Client: How does a minibinder grip a site that mixes oily side chains with acidic residues and exposed loop backbone? My target is a transcription activator GCR1-like domain-containing protein from Penicillium.

Target sequence: MFVSLPPPDDPPADPPISPPQHPNKHLRKLGAPCSADLPITAAFGFIAQQRGWKQGSKTWKRNWNACMNDEYDRLIGYRAANLATWQELCAKVGLNNSFKSINQCKKALALVHINLVDLLDCWDSDYTPTRFKSKKALAAYTEEKHKFFGRDIAKQDKVLRVLLRKLL

Starting binder: MSKLERELLGTYNRFSERLARMAAFLLREYKAEAAKLSSEVERGELFLKFMKFYADAAEKQKEQFLNTVRAKIERAKAQ

Modelled complex:
Amino acid sequence: MFVSLPPPDDPPADPPISPPQHPNKHLRKLGAPCSADLPITAAFGFIAQQRGWKQGSKTWKRNWNACMNDEYDRLIGYRAANLATWQELCAKVGLNNSFKSINQCKKALALVHINLVDLLDCWDSDYTPTRFKSKKALAAYTEEKHKFFGRDIAKQDKVLRVLLRKLL
Amino acid sequence: MSKLERELLGTYNRFSERLARMAAFLLREYKAEAAKLSSEVERGELFLKFMKFYADAAEKQKEQFLNTVRAKIERAKAQ
Repeated sequence: MFVSLPPPDDPPADPPISPPQHPNKHLRKLGAPCSADLPITAAFGFIAQQRGWKQGSKTWKRNWNACMNDEYDRLIGYRAANLATWQELCAKVGLNNSFKSINQCKKALALVHINLVDLLDCWDSDYTPTRFKSKKALAAYTEEKHKFFGRDIAKQDKVLRVLLRKLL
Repeated sequence: MSKLERELLGTYNRFSERLARMAAFLLREYKAEAAKLSSEVERGELFLKFMKFYADAAEKQKEQFLNTVRAKIERAKAQ
């Protein structure tokens, strides 16, 4: 019996294909070549370095805020504010994901201090963001790392309002 | 192997894969930009710039990885 060998399992000979663009709308608008595999802060950091934006400058802050706002909308803000969404939020911050009501989820989240940008960085990953012991510790970390998230809280959905008031 | 150990090793594997994909992306971007340069010294300076970015980004991801491992251990203690 002749055993026909399959085609060799050679490494692909095709030219490298550029990875998909990062799904963040603001980064795509900038024409960024960033991989979809990068966490949002790394993707932004790469582009800021390539464009020569100094951290904390007016241009840096404007683009940082637009980028992080678009990332929130992409990952969280599009979702219906139902129990499943609140349960997923609890899971993403390392809490029980089986609370039976939205109020239970909110009460549990009120006891947690998490940086919102870190939450976005971790959302599509296996990672859990750092939980801080106090709002004061969270604020110091946010300032030190320049991980601000800015929105007018009065115009935001119910989920973001909780995040802005309880986790920041 | 215990349930906790299996989970931690899974976290490590994803961490390692993420770093590898980031390194591959940065190397590919370096090569694309370096191809526009005729000077060997300019290409070397560009390489250093990309490797410094990689080193900083990798350190931040290592910090998040260790925090995640610590958090999973703490959850296991509470059960």

Consultant: It has to cover the nonpolar surfaces while finding partners for any polar groups it shields from water. This binder faces the site with two helices. All the structures and effects we discuss are computed, with outcomes judged at the predicted interface rather than measured. Each variant is compared with the parent sequence, meaning the best design so far.

Client: Is R21P with E29D predicted to sacrifice binding strength?

Consultant: Yes, predicted strength is sacrificed. On binder helix 1, Arg21 forms a salt bridge with target Asp37, and Glu29 rests against target Pro33 and Phe46. The variant has no reliable placement, so its contacts are unknown. Proline removes the charge and may distort the helix, while aspartate shortens the reach; either could matter. The parent sequence stays.

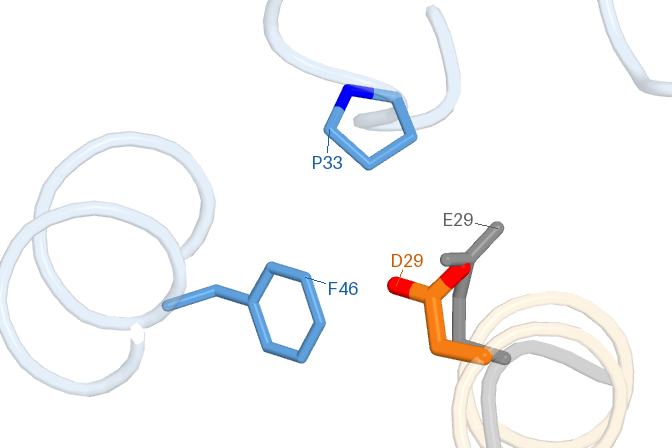
Binder substitution E29D, laid onto the parent's pose, with the old side chain gray, the new one orange and target Pro33 and Phe46 blue. In every panel, a dashed line is a polar contact in that particular model; the text follows the consensus of the predictions, so the two can differ.

Client: Should F25Y with F53Y be considered a gain-of-binding variant?

Consultant: No, it is predicted to lose binding and is set aside. Binder Phe25, on helix 1, contacts target Pro33, Ser35, Leu38 and Phe46. Binder Phe53, on helix 2, covers target Ala42, Gly45, Phe46 and Gln49. Added hydroxyls may be costly to bury on this largely nonpolar surface, though the new arrangement is uncertain.

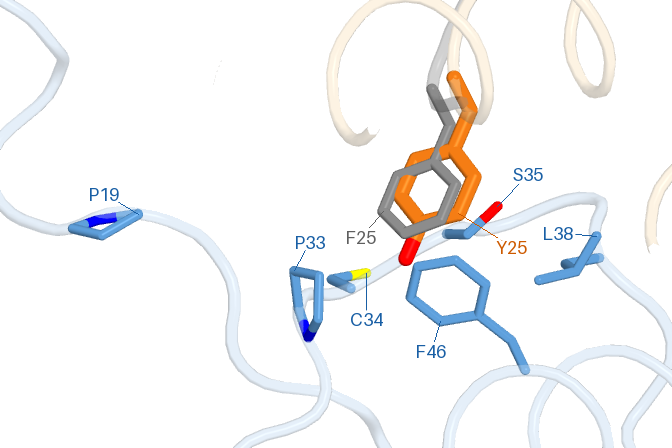
Binder F25Y beside target Pro33, Ser35, Leu38 and Phe46.

Client: Can I order F53S with N67R without worrying about losing binding?

Consultant: No, predicted binding drops sharply, so neither is kept. Serine removes the binder ring lying against target Phe46, and further along helix 2, bulky arginine replaces an asparagine that hydrogen-bonds to target Thr130. Both are plausible costs, but there is no dependable model of the new contacts.

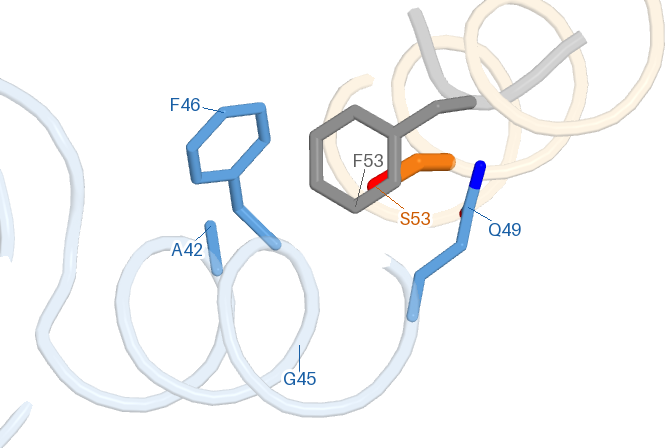
Binder F53S with target Ala42, Gly45, Phe46 and Gln49.

Client: Does R14K sacrifice predicted binding strength?

Consultant: No, computed strength is about preserved, and the parent sequence stands. Binder Arg14, on helix 1, makes a salt bridge with target Asp126, whereas lysine only grazes it. That suggests this particular bridge is dispensable.

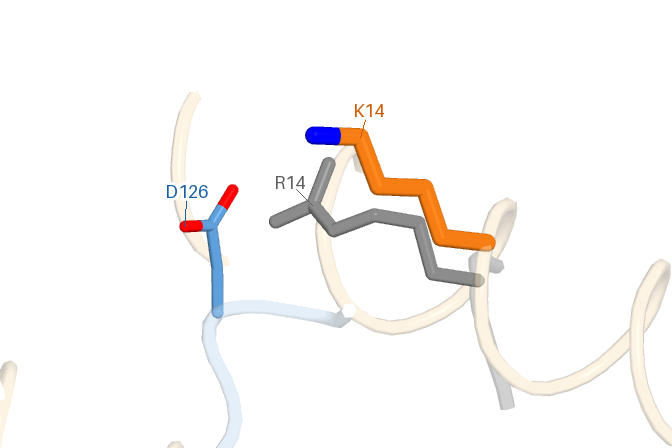
Binder R14K near target Asp126.

Client: Should R28V with T68I count as a gain-of-binding variant?

Consultant: No, it shows a large predicted loss and is dropped. Binder Arg28, on helix 1, only brushes target Pro19. Binder Thr68, on helix 2, sits against target Tyr127 and hydrogen-bonds to the Thr128 backbone. Isoleucine lacks the hydroxyl for that bond, but valine also suits helices poorly. The variant cannot be placed reliably, and either change could be responsible.

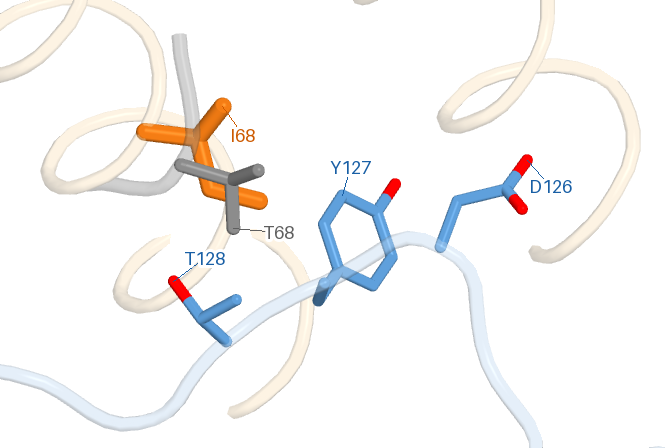
Binder T68I with target Asp126, Tyr127 and Thr128.

Client: Can I order F25I with F65I and expect to keep binding?

Consultant: No, modelled binding falls steeply, so both phenylalanines stay. Binder Phe25 spans the target patch around Leu38 and Phe46, while Phe65, on binder helix 2, skims target Tyr127. Branched isoleucine may not replace a flat ring's coverage, although how this variant sits is unresolved.

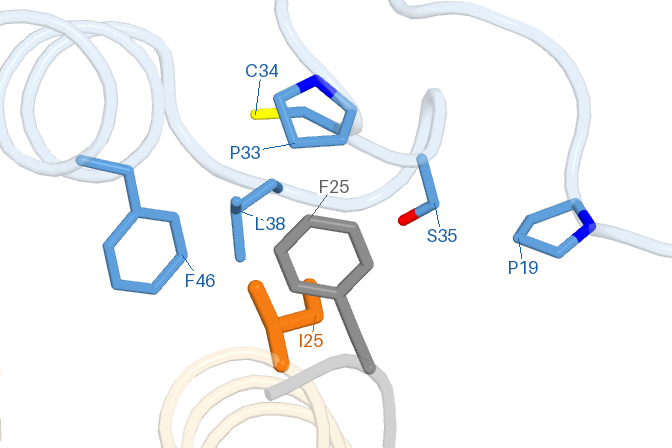
Binder F25I among target Pro33, Ser35, Leu38 and Phe46.

Client: Is F25Y with K72H expected to sacrifice strength?

Consultant: Yes, predicted strength falls, and neither carries forward. Tyrosine again adds a polar group to the binder ring facing target Leu38 and Phe46. On helix 2, mostly neutral histidine replaces a lysine that pairs with target Asp126. With no trustworthy pose, both an unsatisfied hydroxyl and a lost salt bridge remain possible explanations.

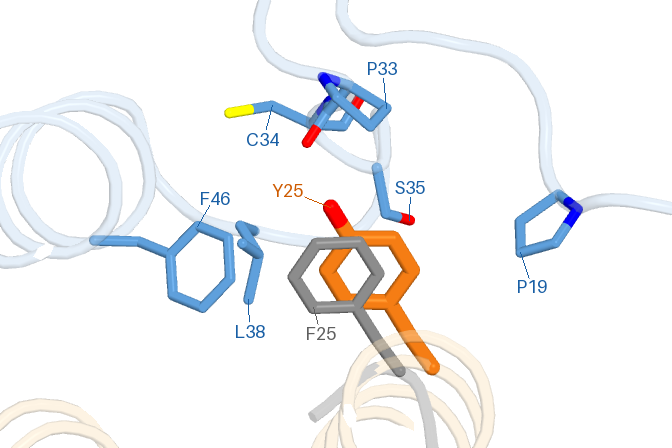
Binder F25Y with target Pro33, Cys34, Leu38 and Phe46.

Client: Should E29Q with R75A be considered a gain-of-binding variant?

Consultant: No, the predicted effect is neutral, leaving the parent sequence unchanged. Binder Gln29 keeps glutamate's contact with target Phe46 but loses Pro33. On helix 2, alanine gives up arginine's faint contact with target Gly94. Neither charge appears essential here.

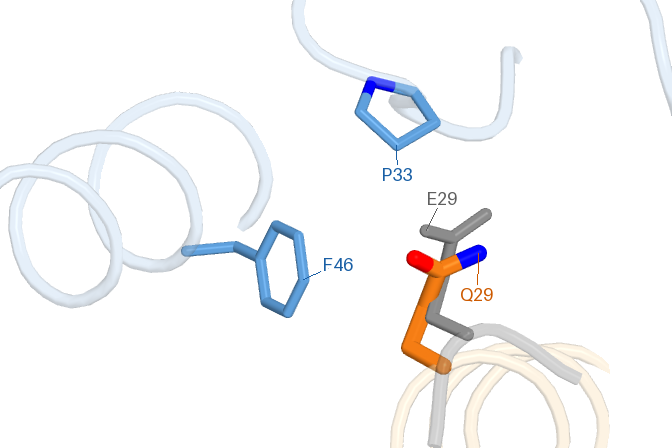
Binder E29Q next to target Pro33 and Phe46.

Client: Can I order M22G with F25W without risking binding?

Consultant: No, binding is expected to drop, so the pair is left out. Binder Met22 and Phe25 both meet target Leu38 from helix 1. Glycine removes a side chain and can loosen a helix, while tryptophan may crowd the patch. These are inferences, since the prediction settles on no clear binding geometry.

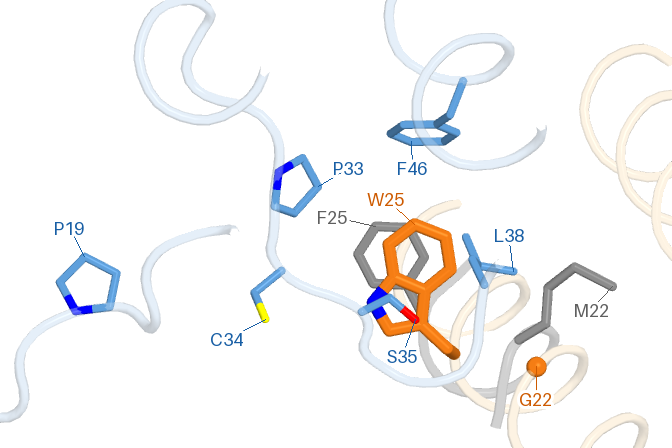
Binder F25W and M22G with target Pro33, Ser35, Leu38 and Phe46.

Client: Does M22Y with Q64I sacrifice modelled strength?

Consultant: Yes, modelled strength is lost, and the parent sequence remains. Flexible binder Met22 lies against target Leu38, and Gln64, on binder helix 2, against target Cys122 and Tyr127. A rigid ring and a branched side chain may fit less easily, but their positions are too uncertain to tell.

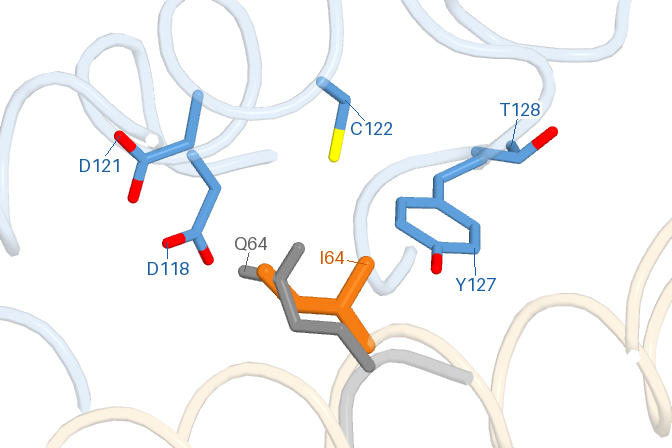
Binder Q64I with target Asp118, Asp121, Cys122, Tyr127 and Thr128.

Client: Is F25M with E29R a gain-of-binding variant?

Consultant: No, it loses predicted binding and is not adopted. Both original binder residues touch target Pro33 and Phe46. Methionine gives up the aromatic face, and arginine reverses the neighbouring charge. Either might disturb that shared patch, though no convincing complex emerges to show how.

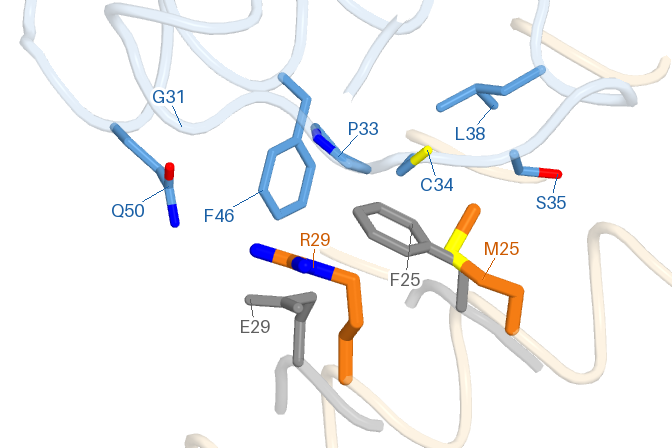
Binder F25M and E29R near target Pro33, Leu38, Phe46 and Gln50.

Client: Can I order R18Y with Q64L without worrying about losing binding?

Consultant: Yes, predicted binding holds about steady, though the parent sequence is retained. On binder helix 1, Arg18 contacts target Pro39 and Tyr127; tyrosine shifts to Leu38 and Pro39. Binder Leu64 has only glancing contact with target Cys122, Tyr127 and Thr128, while the binder's Phe15 backbone gains a hydrogen bond to Tyr127. The gains and losses may cancel.

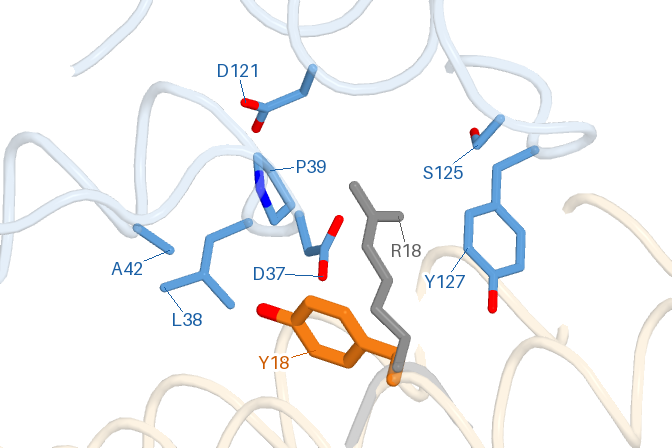
Binder R18Y with target Leu38, Pro39 and Tyr127.

Client: Is F53L with Q64S predicted to sacrifice strength?

Consultant: Yes, computed strength declines, so neither is taken forward. Both shrink helix 2 side chains, one facing the target helix around Phe46 and the other facing target Cys122 and Tyr127. Reduced coverage is a reasonable guess, but the variant's contacts cannot be assigned with confidence.

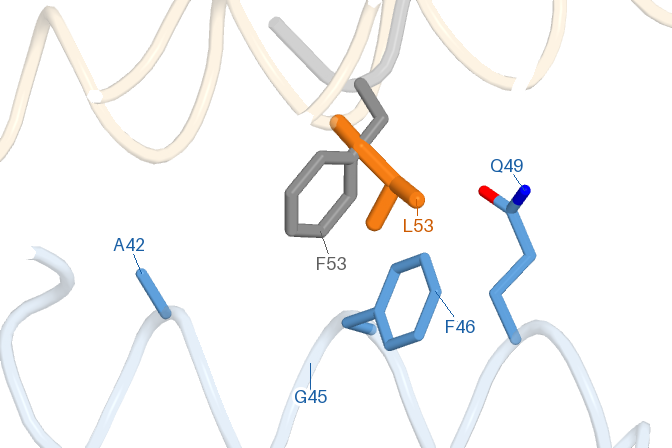
Binder F53L beside target Ala42, Gly45, Phe46 and Gln49.

Client: Should R14T with A71Q be considered a gain-of-binding variant?

Consultant: Yes, it makes a large predicted gain and becomes the parent sequence. Binder Thr14 trades the salt bridge with target Asp126 for a hydrogen bond to that residue's backbone, and nestles against Tyr127. On binder helix 2, Ala71 has no consistent contact, whereas Gln71 hydrogen-bonds to target Thr128 and the backbones of Pro129 and Arg131, and leans on Thr130. Its amide can both donate and accept hydrogen bonds, which probably suits this loop.

Elsewhere, binder Thr11 loses its hydrogen bond to target Asp126 but, along with binder Phe65, settles against Tyr127. Binder Arg28 gains a hydrogen bond to the target's Cys34 backbone. Neither substitution appears alone, so the credit belongs to the pair.

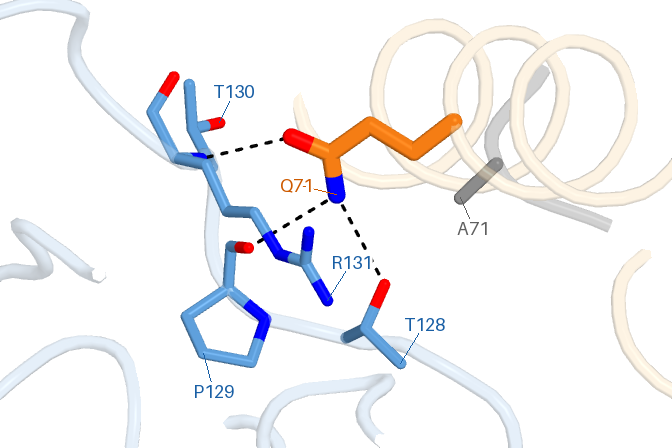
Binder A71Q with target Thr128, Pro129, Thr130 and Arg131.

Client: Can I order M22G on that parent sequence without losing binding?

Consultant: No, binding is predicted to drop, so binder Met22 stays. Glycine scarcely reaches target Leu38, and binder Gln71 also stops resting on target Thr130. Because this substitution comes alone, it suggests that methionine matters in its own right, through nonpolar contact, helix stability or both.

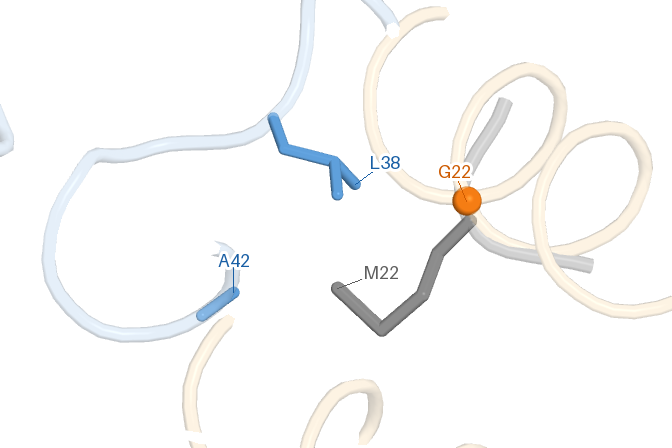
Binder M22G near target Leu38 and Ala42.

Client: Does E33Q sacrifice predicted binding strength?

Consultant: No, predicted strength improves, and E33Q joins the parent sequence. On binder helix 1, Glu33 hardly meets target Gln50, while Gln33 hydrogen-bonds to it. A neutral amide of similar length adds a donor and is cheaper to remove from water, which may explain the gain.

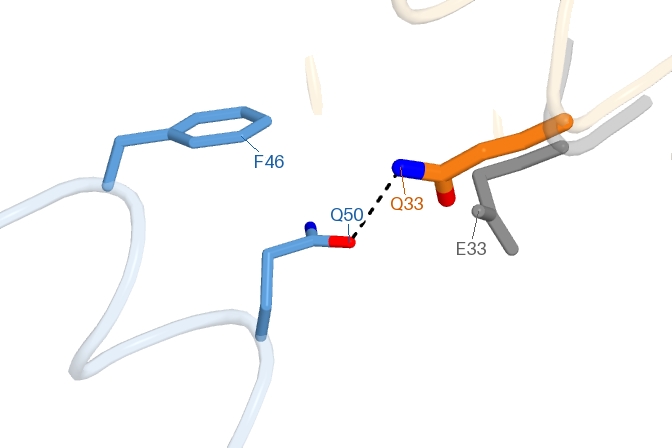
Binder E33Q with target Phe46 and Gln50.

Client: Should F15Y be considered a gain-of-binding variant?

Consultant: No, it loses computed binding and is not kept. In this parent sequence, binder Phe15 on helix 1 only brushes target Tyr127, whereas tyrosine lies more fully against it. The contacts do not explain the loss.

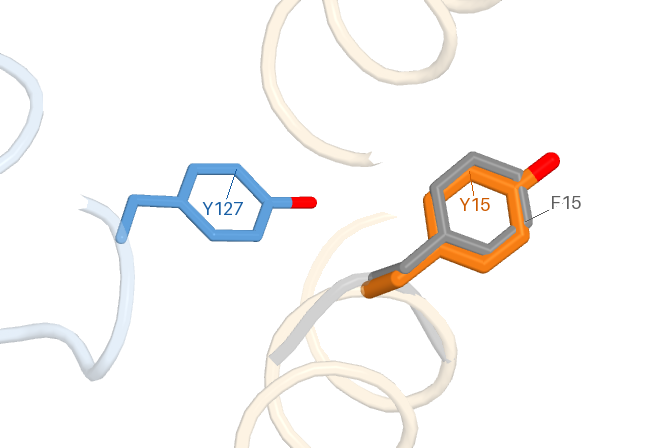
Binder F15Y beside target Tyr127.

Client: Which design comes out best overall?

Consultant: The one carrying R14T, E33Q and A71Q. It is predicted to bind far better than the start, with a confidently modelled interface.

Final binder: MSKLERELLGTYNTFSERLARMAAFLLREYKAQAAKLSSEVERGELFLKFMKFYADAAEKQKEQFLNTVRQKIERAKAQ

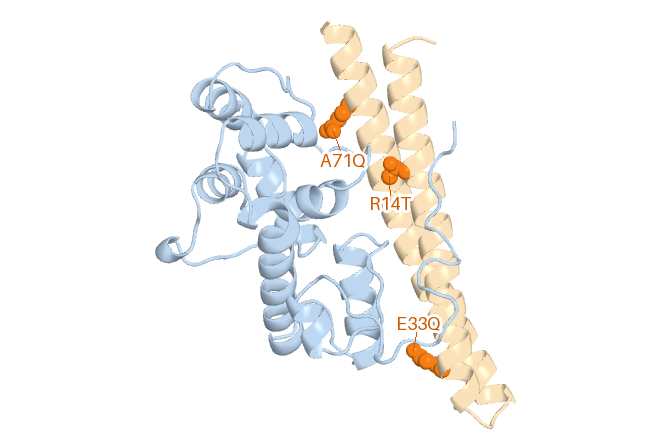
The whole final complex, with the target pale blue, the binder pale orange and the side chains changed by R14T, E33Q and A71Q as orange spheres.

Client: What does this target want from a binder?

Consultant: The predictions favor nonpolar cover over target Pro33, Leu38 and Phe46, supplied by binder Met22, Phe25, Leu26, Phe50 and Phe53. At the edge of that patch, they favor a neutral amide at binder position 33 to meet target Gln50.

Along the target loop from Asp126 to Arg131, they favor neutral hydrogen-bonding side chains: binder Thr14 and Gln71 together, alongside Asn67 and Thr68. Much of that bonding goes to the backbone, while binder Thr11, Arg18, Gln64 and Phe65 help enclose target Tyr127. A salt bridge from binder position 14 appears unnecessary.

The predictions argue against glycine at binder position 22 and tyrosine at 15. Every variant replacing binder Phe25 or Phe53 also fares worse, as do those replacing Arg21, Asn67, Thr68 or Lys72. Those substitutions all come in pairs, so their individual costs are uncertain, but the cautious choice is to keep flat, nonpolar rings on the oily patch and polar partners along the loop.